Fitting a nanobody to an ankyrin repeat protein

The surface covered by this nanobody lay on an ankyrin repeat domain-containing protein from Caenorhabditis japonica. It comprised a largely hydrophobic patch on the helices, loops bearing charged residues and a phenylalanine, and a helix with two adjacent arginines. Every structure and binding outcome described here was computed, not measured.

Target sequence: MFGYNALVCAVKAKAMDCIVAIRDAGGFIDSTAQKIGVELCLAVYQNDVELLKCNEAAGIHMGEKDYDNRTALHVAVSLNKPEIVAYLLQCGLDPNEKDDFGMTPIGEARRRGLENIERMMITYRPPELQNGGGEVFHME

Starting nanobody: QVQLVESGGGLVQVGGSLRLSCVVSGSIDDNVSMGWYRQAPGKRREMVADIFSSGNIFYAGSVKGRFTISRDNAKKTSYLQMNNVKPEDTGVYYCRLYDFPSYWGQGTQVTVSS

Predicted complex (target, then binder):
């Protein structure tokens, strides 16, 4: 039906059931980290929350960085997109991740005077790391 | 397509003043966010001052009260007025046109001499 990777096609079509089935069968997207980071940042610019969710379901590392070492969270903050900020925080993106200029997503919010977005990142608590017996579950 | 050219750099004595300009060429919205960054030898490029499309202006703590950012939309130009300069203000100053993607100028050297 298409002349390229079926998982990529399913993500672009936002076909979540297909994405899950292909992932369950061991499919993956084999793109460079930087290309992935640029594509995630572009989805944020386009305000395409569903595409971001489809990328996550396809196994994409949502913390990949663009050419300035910005994550999708940096871009979502700079463009004042609180729905996307909330989603990316749930994905585990770090509000203290530094870009090439030492700017963090939380610092970006402060710099731009985006009080509601800054508050979201200040009050966000990642899931608590819980492991019994002395093993440590690493939180991403 | 979009190009930024900085000018106005040079040698300035401690406590003196200098005005940097950044001319934007190409097709741009007249309500864009712009900023100035600087890079000292051996250091990373750091933010100095921003003027956002919202009208919000932000200064790095090290320059607040001494530097002023402004713009003239008719001339497609951003300005950085540097007053009471200090030796640590020495570096290459870059202007930036914000949002995704962002654009950078080639830089203009500022040297503060004692």
């Amino acid at each position: 039906m298409f002349g390229y990777n079926a998982l990529v096609c399913a993500v672009k079509a936002k076909a979540m059931d297909c994405i899950v089935a292909i992932r369950d069968a061991g499919g993956f997207i084999d793109s460079t980290a930087q290309k992935i980071g640029v594509e995630l940042c572009l989805a944020v610019y386009q305000n395409d929350v569903e595409l971001l969710k489809c990328n996550e379901a396809a196994g994409i590392h949502m913390g990949e960085k663009d050419y300035d070492n910005r994550t999708a969270l940096h871009v979502a903050v700079s463009l004042n997109k609180p729905e996307i900020v909330a989603y990316l925080l749930q994905c585990g993106l770090d509000p203290n991740e530094k870009d090439d200029f030492g700017m963090t997503p939380i610092g970006e919010a402060r710099r731009r005077g985006l009080e509601n977005i800054e508050r979201m990142m200040i009050t966000y608590r990642p899931p608590e790391l819980q492991n019994g017996g002395g093993e440590v579950f690493h939180m991403e | 397509q979009v190009q930024l050219v900085e000018s106005g750099g040079g040698l300035v004595q401690v406590g003196g003043s200098l005005r940097l300009s950044c001319v934007v060429s190409g097709s741009i919205d007249d309500n864009v966010s712009m900023g100035w960054y600087r890079q000292a030898p051996g250091k990373r490029r750091e933010m100095v001052a921003d003027i956002f499309s919202s009208g919000n202006i932000f200064y790095a703590g090290s320059v607040k009260g001494r530097f002023t950012i402004s713009r003239d939309n008719a001339k497609k130009t951003s300005y950085l007025q540097m007053n009471n300069v200090k030796p640590e203000d020495t570096g290459v100053y870059y202007c930036r046109l914000y949002d995704f993607p962002s654009y950078w100028g080639q830089g203009t050297q500022v040297t503060v001499s004692s």

Numbering is sequential along each chain, not by an antibody scheme. Initially, the binder's CDR2 loop faced target R111 and R112, its CDR3 loop reached target C41, L42 and Y45, and its framework residues Y37, R45 and W104 rested against target F101. Each candidate was made from the best design so far, called the working design. Below, changed residues always belong to the binder and their contact partners to the target.

The first candidate was S33T+F52Y+D99Y. F52 had rested against both target arginines, while S33 had grazed R112 and D99 had grazed L79. The changes seemed to diminish predicted affinity greatly. No reliable binding position emerged, leaving the cause unclear.

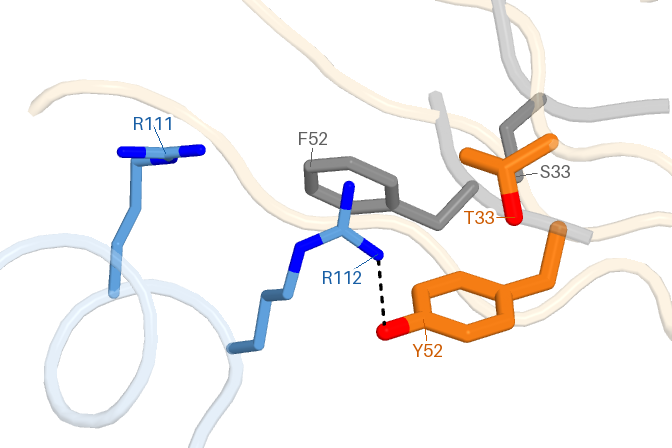
Binder F52Y and S33T near target R111 and R112, with old side chains gray, new ones orange and target residues blue. The close-ups each come from a single predicted structure, whose polar contacts are dashed; the text counts only contacts that most of the models share.

D50P+F52G+N56K altered D50's salt bridge to target R111, F52's packing, and N56's hydrogen bond to the R112 backbone. Its predicted affinity trailed far behind the working design's. The complex could not be modelled with confidence, perhaps because proline and glycine removed much of the hold on the arginines while lysine added a repelling charge.

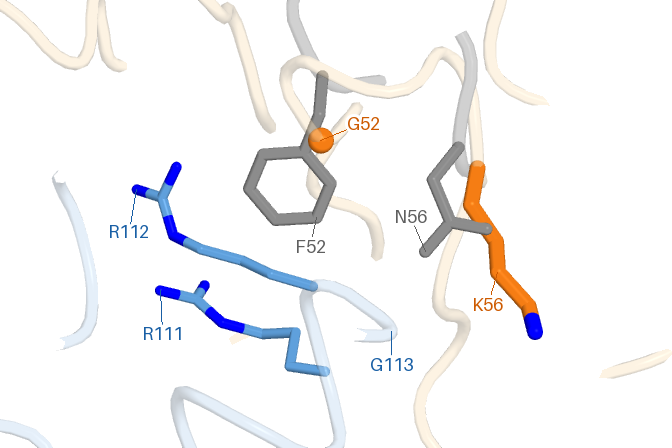
N56K and F52G, overlaid on the earlier pose, beside target R111, R112 and G113.

S33H+D50E+Y98W replaced a light contact with target R112, along with a salt bridge and a hydrogen bond to R111. With the working design as the baseline, it sharply lowered predicted affinity. No dependable pose was found; three larger side chains may have crowded the interface.

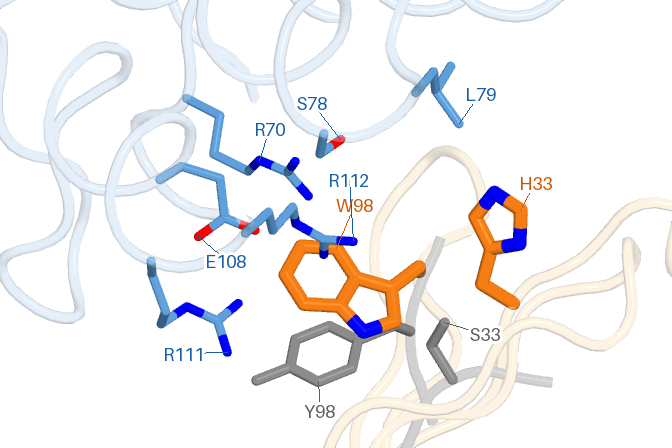
Y98W and S33H with target R70, S78, L79, E108, R111 and R112.

D50E+N56D+D99Q changed residues that had touched target R111, the R112 backbone and L79, respectively. According to the structural model, binding was essentially unaffected, and the changes were not kept. E50 formed salt bridges with both arginines but approached the like charge of target E108. Binder D29 gained contacts with target Y45, while the hydrogen bonds from binder positions 56 and 98 disappeared. Gains and losses plausibly cancelled.

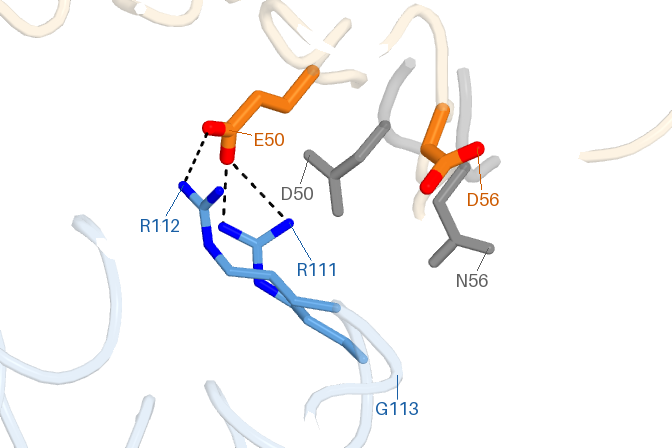
D50E and N56D beside target R111, R112 and G113.

Y98E replaced only the tyrosine that had hydrogen-bonded to target R111. Against the working design, the predicted advantage went to the variant, which was carried forward. E98 formed a salt bridge with target R112, suggesting that a carboxylate suited this positive surface better than a neutral ring.

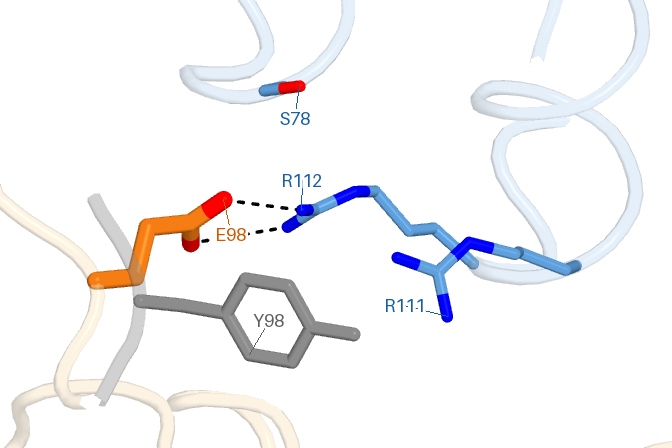
Y98E with target S78, R111 and R112.

In M34I+F58A+F100Y, M34 had lacked a steady contact, F58 had leaned on target R111, and F100 had covered V38, C41, L42 and Y45. The combination appeared to enhance predicted affinity and became the working design. I34 had no steady partner, and A58 still touched R111. Y100 traded V38 for contacts with target V75 and D66, including a hydrogen bond to D66. Tyrosine probably suited a hydrophobic patch with an acidic edge, although its contribution was not isolated.

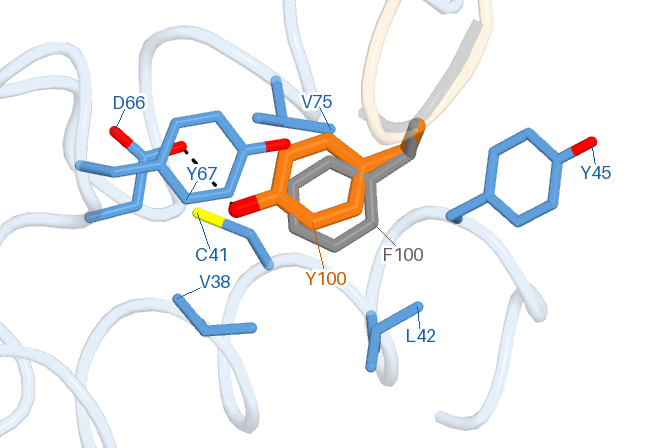
F100Y among target V38, C41, L42, Y45, D66 and V75.

D50E+A58G+Y100I changed that tyrosine and two residues touching target R111. Its computed affinity fell far short of the working design's, with no convincing pose. Since D50E had been tolerated in another combination, likelier causes were the loss of the ring and hydroxyl at position 100 or added flexibility at 58.

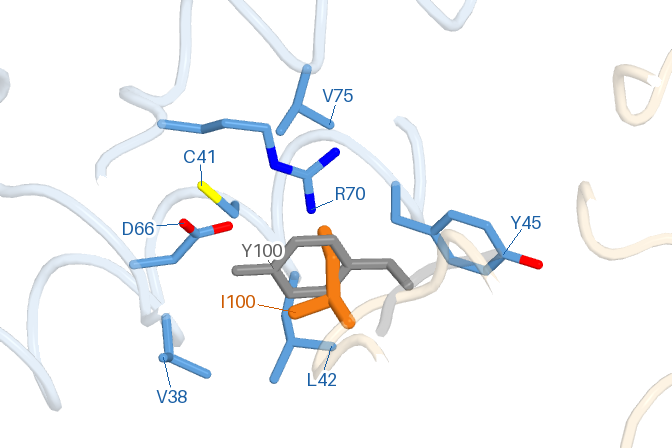
Y100I with target C41, L42, Y45, D66 and V75.

F52Q+N56W+R96E+Y100L altered two contacts with the target's arginine pair, the tyrosine on the hydrophobic patch, and R96, which had sat near the like charges of target R70 and R111. Relative to the working design, it lowered predicted affinity steeply. The binder could not be placed reliably, so any relief of repulsion was presumably outweighed by other losses.

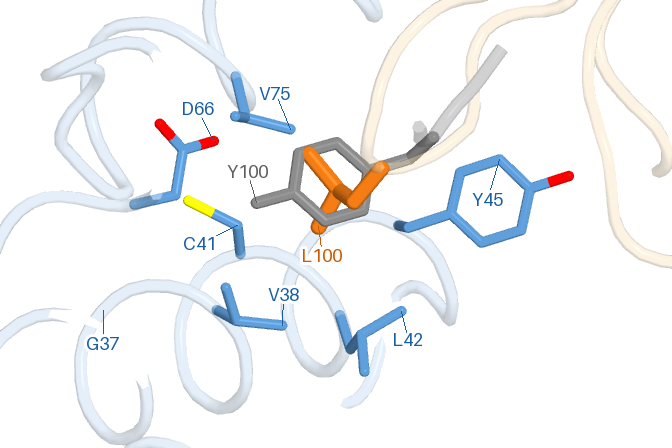
Y100L with target V38, C41, L42, Y45 and D66.

Before A58Y+E98I+D99L, A58 had touched target R111, E98 had paired with R112, and D99 had packed against and hydrogen-bonded to Y45. The model indicated a large decrease in binding and gave no trustworthy arrangement. Exchanging two interacting carboxylates for hydrocarbon side chains may have been costly.

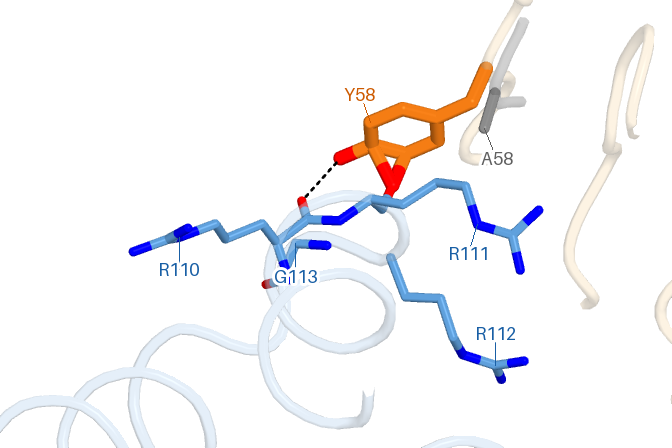
A58Y beside target R110, R111, R112 and G113.

F52D+E98N+P101W+S102L replaced the ring against both target arginines, the salt bridge to R112, and two residues without steady contacts. The predicted comparison strongly favored the working design. Without a credible pose, lost arginine contacts could not be distinguished from a possible reshaping of CDR3.

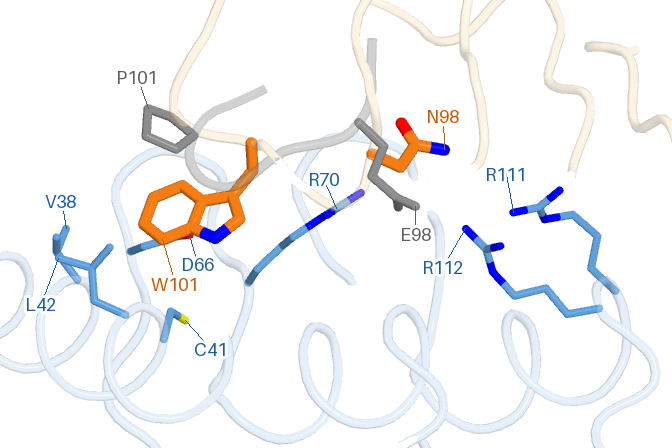
P101W and E98N with target V38, L42, D66, R70, R111 and R112.

In D30S+V32Y+F52V+D99G, the first two positions had lacked steady contacts, F52 had covered both target arginines, and D99 had engaged Y45. The changes seemed to enhance predicted affinity, and all four were carried forward. The binder shifted: V52 touched only R112, G99 merely brushed Y45, and S30 and Y32 had no steady partners. Binder Y37 gained a hydrogen bond to target R70, which also became E98's salt-bridge partner. Binder D50 now paired with both arginines despite nearing target E108, N56 lost its bond to the R112 backbone, and R96 moved away from target R111. Smaller side chains at 52 and 99 may have allowed better charge pairing, but no single change could be credited.

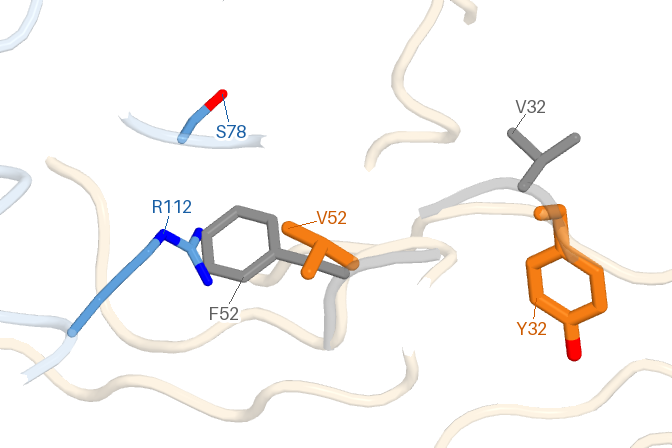
F52V and V32Y near target S78 and R112, with the old binder overlaid on the new pose.

D50T+V52T+A58S+Y59L changed four residues facing the target's arginine pair: D50 had made salt bridges, V52 and A58 had packed there, and Y59 had grazed R111. Its expected affinity lagged far behind the working design's. No reliable complex emerged, plausibly because neutral threonine could not replace the two salt bridges.

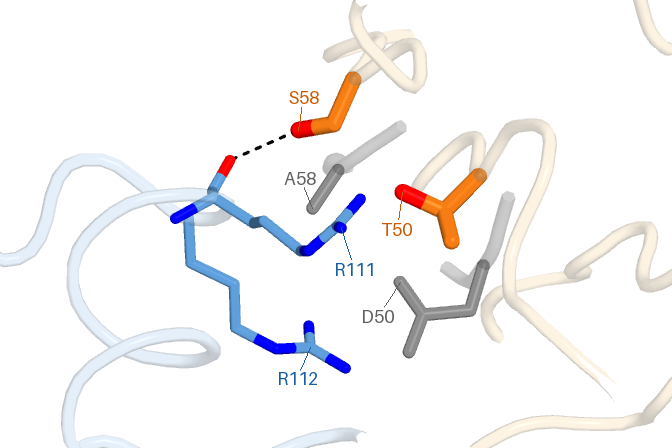
A58S and D50T beside target R111 and R112.

N56R+A58F+E98Y altered N56's hydrogen bond to target R112, A58's contacts with both arginines, and E98's salt bridge to R70. Compared with the working design, it lowered computed affinity severely and left the pose uncertain. Removing an acid while adding a base probably disfavored this arginine-rich surface.

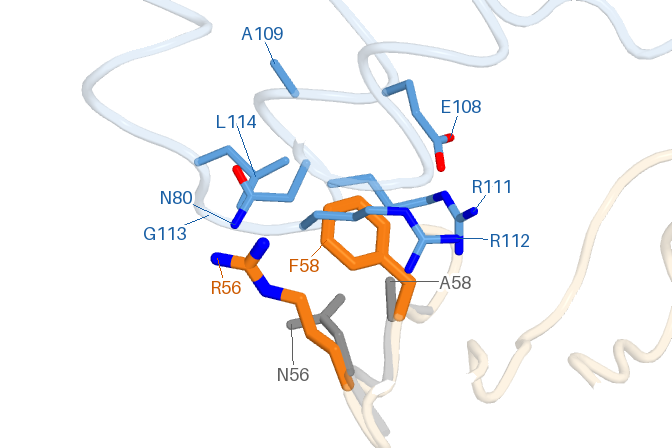
A58F and N56R, overlaid on the earlier pose, near target E108, R111, R112 and G113.

Y32I+V52F+N56R+A58F replaced one residue without a steady partner and three that had touched target R112. According to the structural model, it decreased binding. In a shifted pose, F52 covered both arginines, F58 touched R111, and R56 hydrogen-bonded to the R111 backbone while lying against R112 and G113. Binder E98 regained R112, but the bonds from binder Y37 to target R70 and from binder D50 to target R112 were lost. The bulkier residues may have displaced the more favorable arrangement.

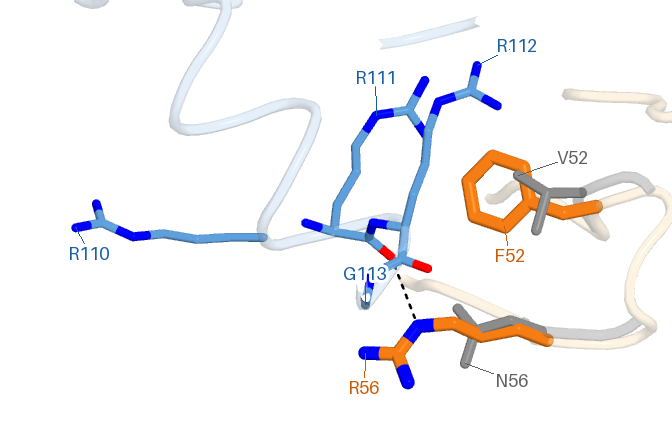
N56R and V52F near target R110 through G113, with the old binder overlaid on the new pose.

In I34V+V52Y+N56R+I57T, only V52 and N56 had made steady contacts, both with target R112. The predicted advantage went to the working design by a wide margin. The pose shifted, with Y52 against both arginines and R56 bonded to the R111 backbone, and the same bonds from binder Y37 and D50 disappeared. The contacts did not explain why this loss exceeded the preceding one.

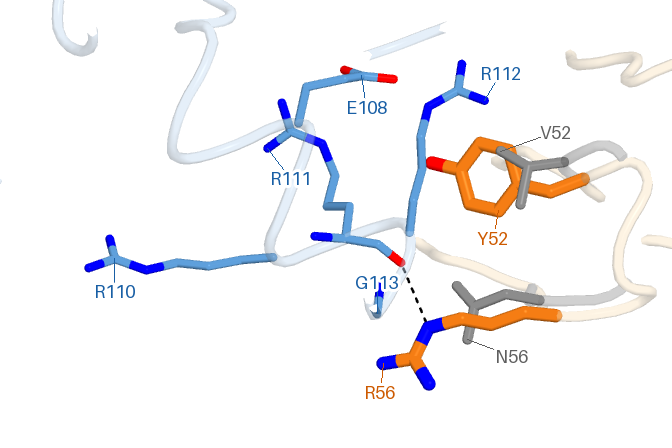
N56R and V52Y near target E108, R111 and R112, with the old binder overlaid on the new pose.

The best design therefore carried D30S+V32Y+M34I+F52V+F58A+Y98E+D99G+F100Y. It was predicted to bind far better than the starting nanobody, through a confidently modelled interface.

Final sequence: QVQLVESGGGLVQVGGSLRLSCVVSGSIDSNYSIGWYRQAPGKRREMVADIVSSGNIAYAGSVKGRFTISRDNAKKTSYLQMNNVKPEDTGVYYCRLEGYPSYWGQGTQVTVSS

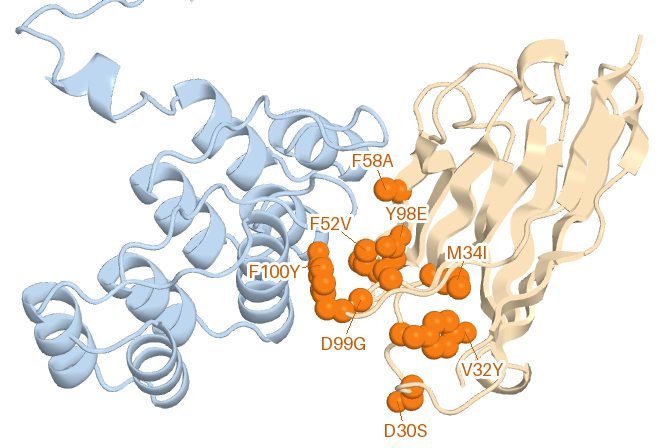
The final complex, with the target pale blue, the binder pale orange and side chains differing from the start as orange spheres.

Overall, the predictions favored acids facing the target's arginines: binder D50 against R111 and R112, and binder E98 against R70, with binder R96 pairing with target D68. They favored tyrosine at binder position 100, covering the hydrophobic patch and hydrogen-bonding to target D66. Binder Y37, R45 and W104 held target F101, although alternatives were never tried. Beside the arginine pair, the preferred binder combination was compact: V52, N56 and A58. The predictions disfavored candidates that removed the acid at 50 or 98, placed a positive charge at 56, or put an aliphatic residue at 100, though each of these changes was tested only alongside others.